# A minibinder against a DUF1289 domain-containing protein

## The starting design and how it sits

The starting design is an 84-residue minibinder with helices and a five-stranded sheet. Its target is a DUF1289 domain-containing protein from Pseudomonadota.

Target: MSAAAGARPTPVRSPCTNICRIDDATGWCVGCGRTLAEIARWGTTDDADRDAVMAQLPARMGHGRGL

Starting binder: PSYYEILRIGERLAERLRPLRPRVLIEENEDKNGNPMVNLVIVIRRDGRTPVILHARGEFSAYFRRRRLETTRLEDVIRFIRNQ

Predicted structure:
């Protein structure tokens, strides 16, 4: 068990699609729709904040998502 | 995809950027086939501005102040952050 070697970061669920590049024109990640600010706080904010951001992503990605 | 591999990369960046007190975050998701996806987010607080380093699938993207860098080399990321 390696827990004694220091706490490893626990992975946080995110909408990341492993395309981690911000579009200059929109300011949104091309893979998930989040802004840099949203990505930067994702692991330290609370569930309500993450849920609020998740609710906005379809509108940002919406037409590209297939409707 | 190996959490250990992503963690190792994050630890290397954190060690190299230690004076800047980087915070290492690991994110996870699943693709449409149920395969795990993991990626790395490193956040640095610097004078109220927040450089962000993203890493997935062997590629780094670094963002600071309106400049960006895309590279596969960790040393390029270090230089980019330190020279801003």
């Amino acid at each position: 068990m390696s827990a004694a070697a220091g706490a490893r970061p626990t992975p946080v669920r995110s909408p990341c699609t492993n395309i981690c590049r911000i579009d200059d024109a929109t300011g949104w990640c091309v893979g998930c729709g989040r802004t840099l600010a949203e990505i930067a706080r994702w692991g330290t904010t609370d569930d309500a904040d993450r849920d609020a951001v998740m609710a906005q992503l379809p509108a940002r990605m919406g037409h590209g998502r297939g409707l | 995809p190996s959490y250990y591999e992503i963690l190792r990369i994050g630890e290397r960046l954190a060690e190299r950027l230690r004076p800047l007190r980087p915070r290492v975050l690991i994110e996870e998701n699943e693709d449409k086939n149920g395969n795990p996806m993991v990626n790395l987010v490193i956040v640095i607080r610097r004078d109220g501005r927040t450089p962000v380093i993203l890493h997935a699938r062997g590629e780094f993207s670094a963002y600071f102040r309106r400049r960006r860098l895309e590279t596969t080399r960790l040393e390029d990321v270090i230089r980019f952050i330190r020279n801003q």

Every structure and every effect on binding described here comes from computation, not experiment.

Strand 1 of the binder runs along a target loop, with I26 and E28 making backbone hydrogen bonds to target V12 and S14. Between them, binder E27 hydrogen-bonds to target S14 and forms a salt bridge with target R34. The binder's first helix rests on target R8, P9 and P11.

Across the sheet, binder V41, V43, V52 and L54 meet target I39, A40, L36 and C20, respectively. Farther along, binder S61, Y63 and R68 hydrogen-bond to the target backbone at C20 and I22.

Each step applies several changes to the baseline, the best design so far.

## Strand 1 and the face of the sheet

Y4E+N29Q+L54Q+E70D is predicted to impair binding severely. No reliable pose emerges, so only the old contacts can guide us. Binder N29 hydrogen-bonds to the backbone of target S14 and C16, a geometry that the longer glutamine may not reproduce. L54Q puts a polar amide where leucine covers target C20. Binder E70 rests on target R21, while Y4 only grazes target R8. The damage cannot be assigned to any single change, and the baseline stays.

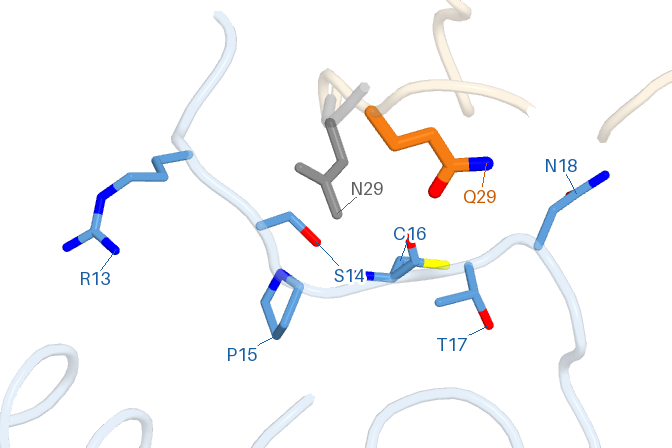
Binder N29Q is shown with target R13 through N18, with the old side chain in gray, the new one in orange and target residues in blue. Here and below, any dashes link polar atoms that lie close in one sampled model; the text follows the consensus of the predictions, so the two can differ.

If we introduce E27V+V38A+R57L+E70P, we can expect much looser binding. Again the model cannot place the binder with confidence. Valine at 27 can supply neither the hydrogen bond to target S14 nor the salt bridge to target R34. Proline at 70 removes a backbone NH from strand 5 and could disturb the sheet. The changes at 38 and 57 both alter residues beside target N18. We keep the starting design.

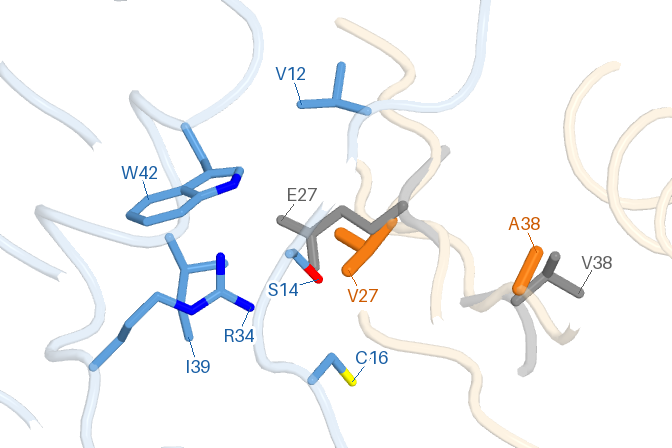
Binder E27V+V38A is laid onto the earlier design's pose, with target V12, S14, C16, R34, I39 and W42.

The L25S+E28W+M37F+P51L change is predicted to help binding. Binder W28 keeps the backbone pairing and the contacts with target P11 and R13, and it also reaches target V12. F37 extends its coverage from target T17 and N18 to C16. Binder N29 and N39 gain hydrogen bonds to target R13 and N18, respectively.

In exchange, the small S25 largely gives up contact with target G43, and binder E70 leaves target R21. Position 51 has no lasting target contact with either residue. Broader packing may contribute to the gain, although no change is isolated. All four enter the baseline.

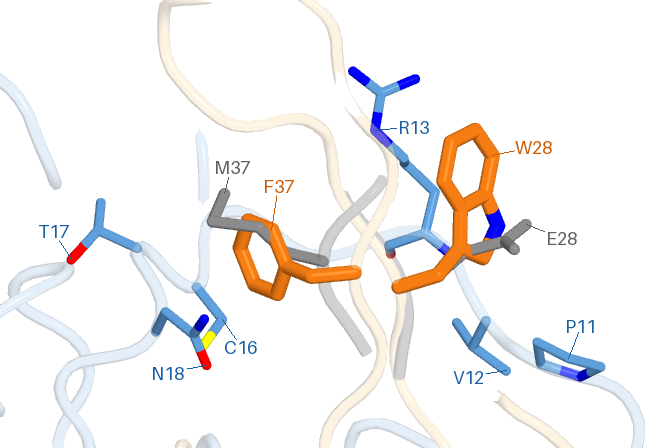
Binder E28W+M37F is shown with target P11, V12, R13, C16, T17 and N18.

If the binder is given E27K+R68K, it is expected to bind the target far worse. There is no dependable pose to inspect. In the baseline, binder E27 touches target S14 and W42 and pairs with target R34, so lysine would bring like charges together. Binder R68 holds both the backbone of target I22 and the side chain of target D24. Lysine retains the charge but lacks arginine's broad array of hydrogen-bond donors. Neither change is kept.

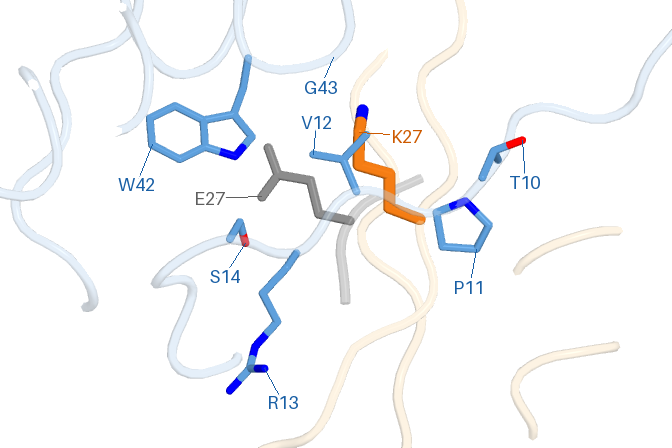
Binder E27K is laid onto the earlier design's pose, with target T10 through S14, W42 and G43.

## Around the target's C16–D24 loop

For S25R+Y63K, the predicted effect on binding is strongly unfavorable. The new contacts look attractive: binder R25 hydrogen-bonds to the backbone of target I39 and A40, and K63 forms a salt bridge with target D24. However, K63 loses the tyrosine's hydrogen bond to the backbone of target I22 and its packing against target L36. Binder R23 also leaves target T44.

One reading is that the new polar contacts cannot replace an aromatic ring that both packs and hydrogen-bonds, though R25 may carry its own cost. The baseline holds.

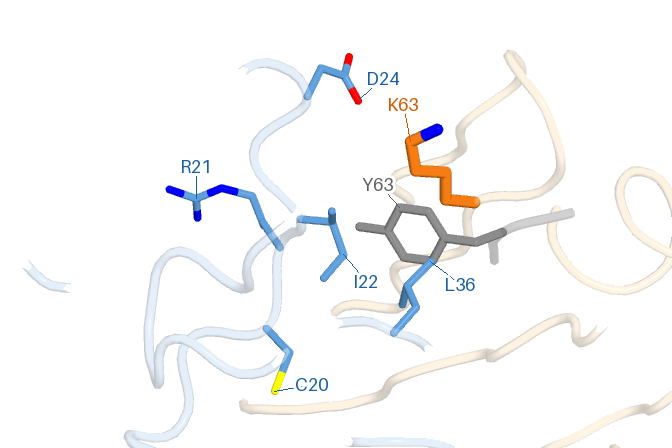
Binder Y63K is shown with target C20, R21, I22, D24 and L36.

F37L+F80W is predicted to improve binding. Binder L37 still covers target T17 and N18 but no longer reaches C16. Nearby, binder V38 gains a backbone hydrogen bond to target N18, and N29 settles against target S14 and P15. Binder N39 and R57 lose their hydrogen bonds to target N18, and A56 loses contact with target C20.

The smaller leucine may let this loop seat differently. Position 80, in helix 2, makes no steady target contact, but an indirect effect through the fold remains possible. Both changes join the baseline.

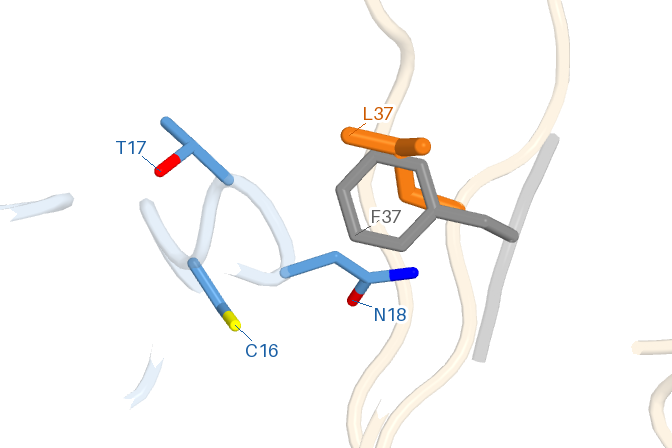
Binder F37L is shown with target C16, T17 and N18.

If we introduce I26F+L54A, the model predicts much looser binding. Binder F26 keeps the contacts with target P9 and P11 and the backbone bond to target V12. A54 still touches target C20, while binder V38 loses its bond to target N18. These modest differences do not explain so large a decline. Alanine may leave a cavity where leucine sits, or phenylalanine may fit poorly. The pair is dropped.

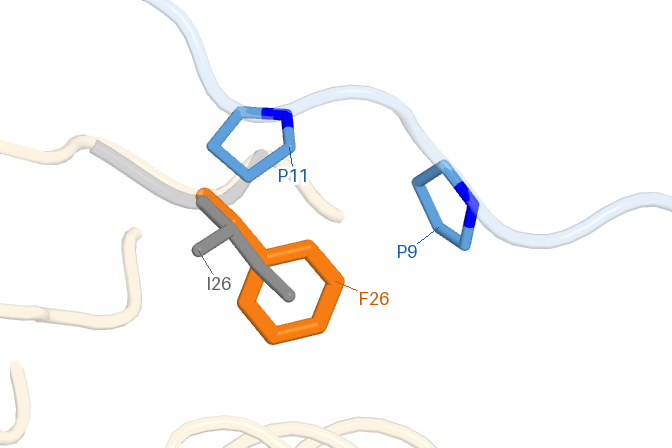
Binder I26F is shown with target P9 and P11.

The L37M+R73S change is expected to hurt binding. Methionine, the original residue at 37, touches target T17 and N18 just as leucine does, but binder V38 loses its backbone bond to target N18. Loop position 73 has no steady target contact before or after. Branched leucine may hold the local geometry better than flexible methionine, although R73S could act indirectly. The baseline retains L37 and R73.

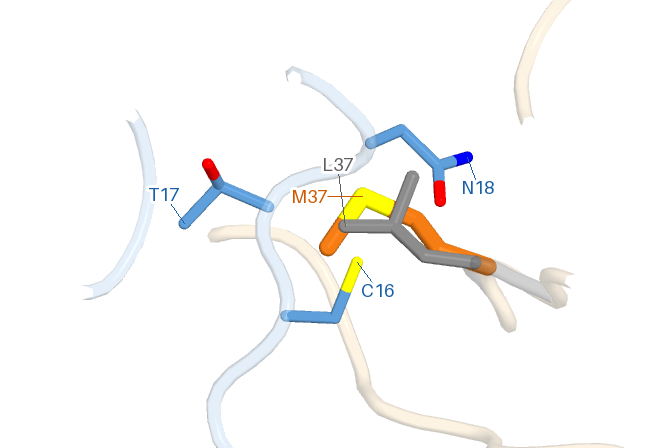
Binder L37M is shown with target C16, T17 and N18.

## Along the target's R8–S14 stretch

If the binder is given W28E+V38L, it is predicted to bind the target about as well as before. Binder E28 gives up the side-chain contact with target V12, and N29 loses its hydrogen bond to target R13. The backbone bonds from positions 28 and 38 survive, which suggests that the main chain matters most at both. It also cautions us against crediting tryptophan for the earlier gain. With no clear advantage, the baseline stays.

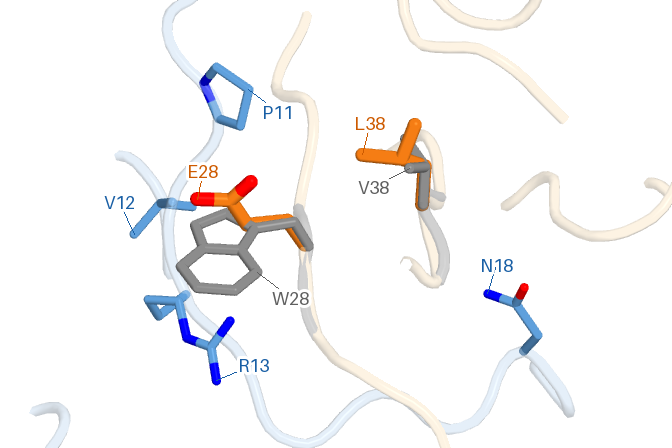
Binder W28E+V38L is shown with target P11, V12, R13 and N18.

For Y4N+L7N+R57K+E70W, the computed effect on binding is essentially null. Binder N7 only brushes target R8 and P9, where leucine packs against them, and position 4 remains marginal. K57 and W70 keep their contacts with target N18 and R21, respectively. Binder I26 leaves target P11, and V38 loses its bond to target N18, so that bond alone is unlikely to explain the earlier declines. These positions appear tolerant, but the changes are not adopted.

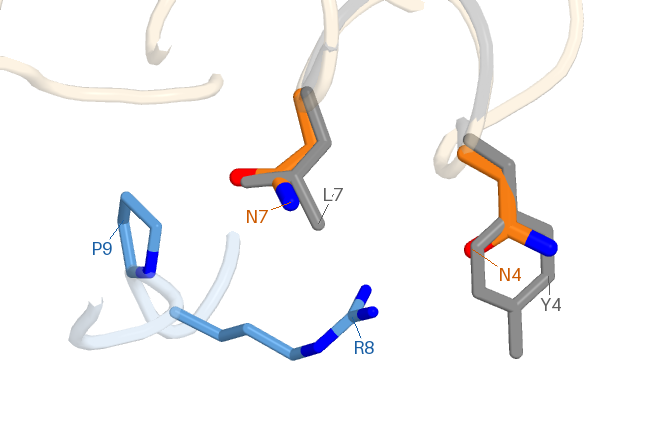
Binder L7N+Y4N is shown with target R8 and P9.

E27L+L54V is expected to impair binding greatly. Binder L27 packs against target V12, S14 and W42 but forfeits the hydrogen bond to S14 and the salt bridge with target R34. V54 still reaches target C20, with a shorter side chain. Nonpolar contact seems a poor substitute for the carboxylate at 27, though weaker filling at 54 could equally contribute. We keep the baseline.

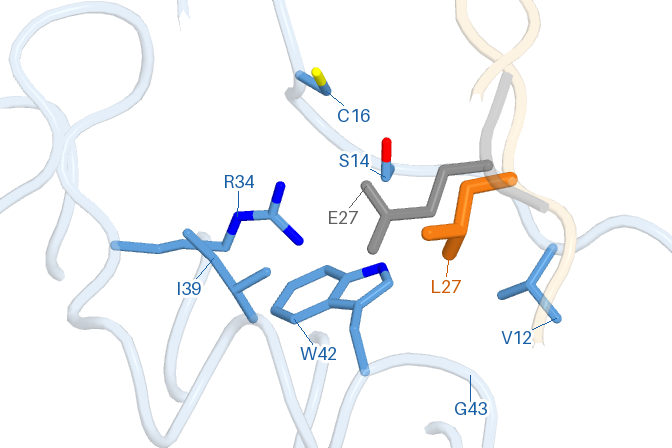
Binder E27L is shown with target V12, S14, C16, R34, I39, W42 and G43.

If we introduce L7P+R68I, the prediction is looser binding. Binder P7 touches target R8 but loses P9, and proline may distort helix 1. I68 has no lasting target contact, so both the bond to the backbone of target I22 and the salt bridge with target D24 disappear. Since asparagine at 7 appears tolerated, helix distortion or the loss of R68 is a likelier cause than reduced packing at 7. Neither change carries forward.

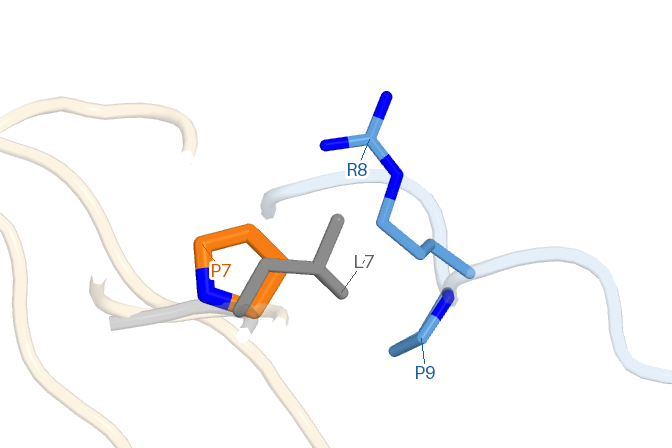
Binder L7P is shown with target R8 and P9.

## Charged positions across the sheet

The Y4R+R23E+V41I+L54E change is predicted to hurt binding badly. Binder R4 makes no steady target contact, E23 loses target T44, and I41 keeps the contact with target I39. E54 still lies against target C20 but brings a charge there without gaining a salt bridge, which may be costly to desolvate. Glutamine, alanine, valine and glutamate at 54 all accompany large predicted losses, suggesting that both leucine's size and its nonpolar character matter. The baseline is unchanged.

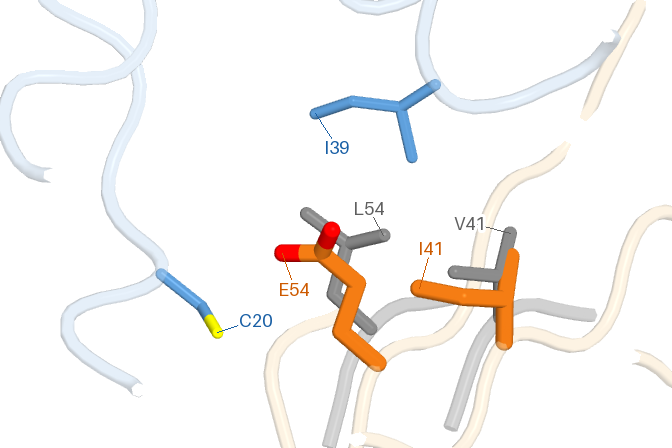
Binder L54E+V41I is shown with target C20 and I39.

If the binder is given Y3I+V24R+E27A+R68K, it is expected to bind the target much worse. Binder A27 only skims target V12 and S14 and loses both polar interactions. K68 keeps the salt bridge with target D24 but not the backbone bond to target I22. Helix 1 also loses its hold, with I3 leaving target P11 and L7 leaving target R8 and P9. Position 24 remains a glancing contact with target P9. Several losses plausibly add up, and the set is discarded.

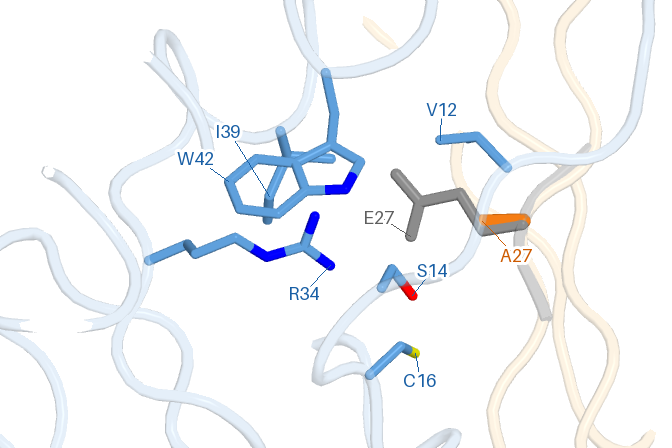
Binder E27A is shown with target V12, S14, C16, R34, I39 and W42.

For E27H+W28D+V38L+E70Y, the modelled effect on binding is unfavorable. Binder H27 packs against target S14 and W42 without the hydrogen bond to S14 or the salt bridge with target R34. Meanwhile, binder D28 gains a salt bridge and hydrogen bonds with target R13, and binder E59 pairs with target R21. L38 and Y70 preserve their contacts. The new charge pairs may soften the loss at 27, but apparently do not cancel it. The baseline stands.

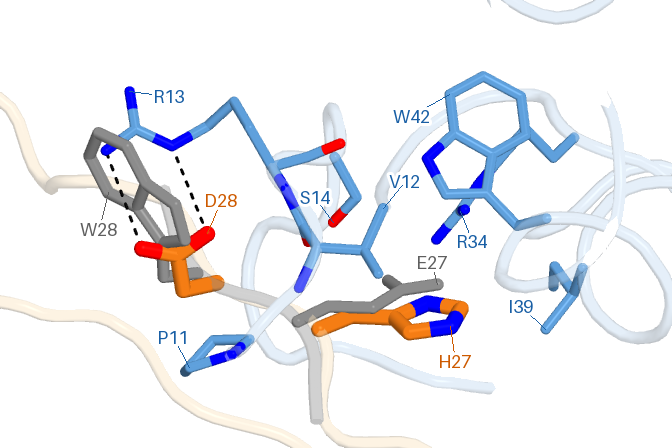
Binder W28D+E27H is shown with target P11 through S14, R34, I39 and W42.

W28D+E70W makes little difference to predicted binding. Binder D28 again pairs with target R13, while losing the side-chain contact with target V12, and N29 trades its hydrogen bond to R13 for packing. W70 stays against target R21. With E27 intact, D28 appears harmless, which points toward E27H as the liability in the preceding step. The baseline is retained.

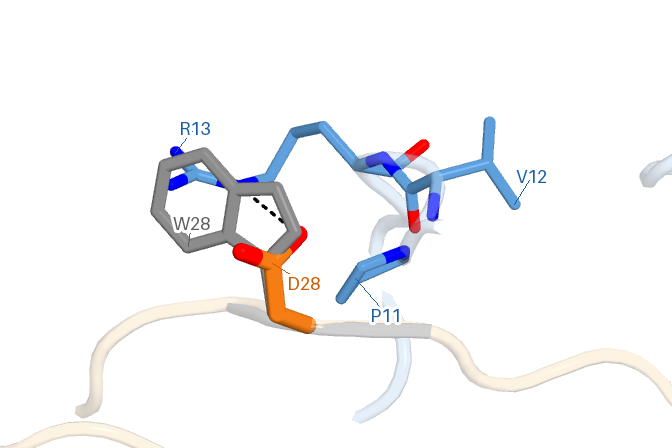
Binder W28D is shown with target P11, V12 and R13.

## The whole interface

The best design is the baseline reached with F37L+F80W. It differs from the start by L25S+E28W+M37L+P51L+F80W and is predicted to bind far better, with a confidently modelled interface.

Final binder: PSYYEILRIGERLAERLRPLRPRVSIEWNEDKNGNPLVNLVIVIRRDGRTLVILHARGEFSAYFRRRRLETTRLEDVIRWIRNQ

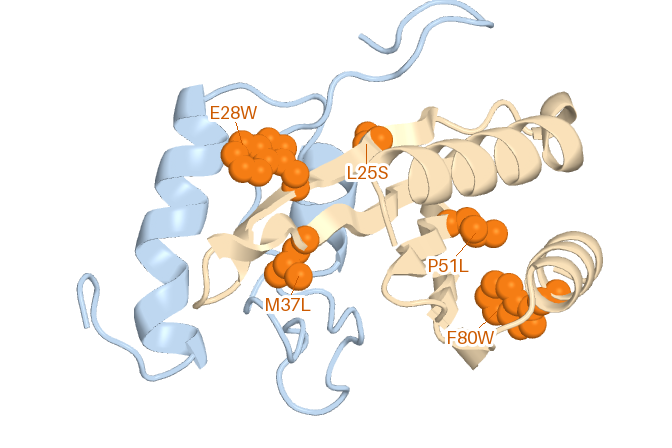
The final complex is shown with the target in pale blue, the binder in pale orange and the side chains that differ from the start as orange spheres.

## What this target wants

The predictions favor a binder strand paired with the backbone of target V12 and S14, carrying glutamate at 27 to engage target S14 and R34. They also favor leucine at 54 against target C20, beside the nonpolar residues that meet target L36, I39 and A40. Every variant replacing E27 or L54 is predicted to bind worse, although none tests the change alone.

With less direct support, they favor leucine at 37 over target T17 and N18, asparagine at 29 for the target's loop backbone, tyrosine at 63 for target I22 and L36, and arginine at 68 for target I22 and D24. Position 28 appears to accept either tryptophan or an acidic residue, and positions 4, 7, 38, 57 and 70 allow some variation.

The predictions argue against removing or reversing the charge at 27, shrinking 54 or making it polar, and placing proline within the contacting helix or strands. They also give no reason to trade these established contacts for new salt bridges elsewhere.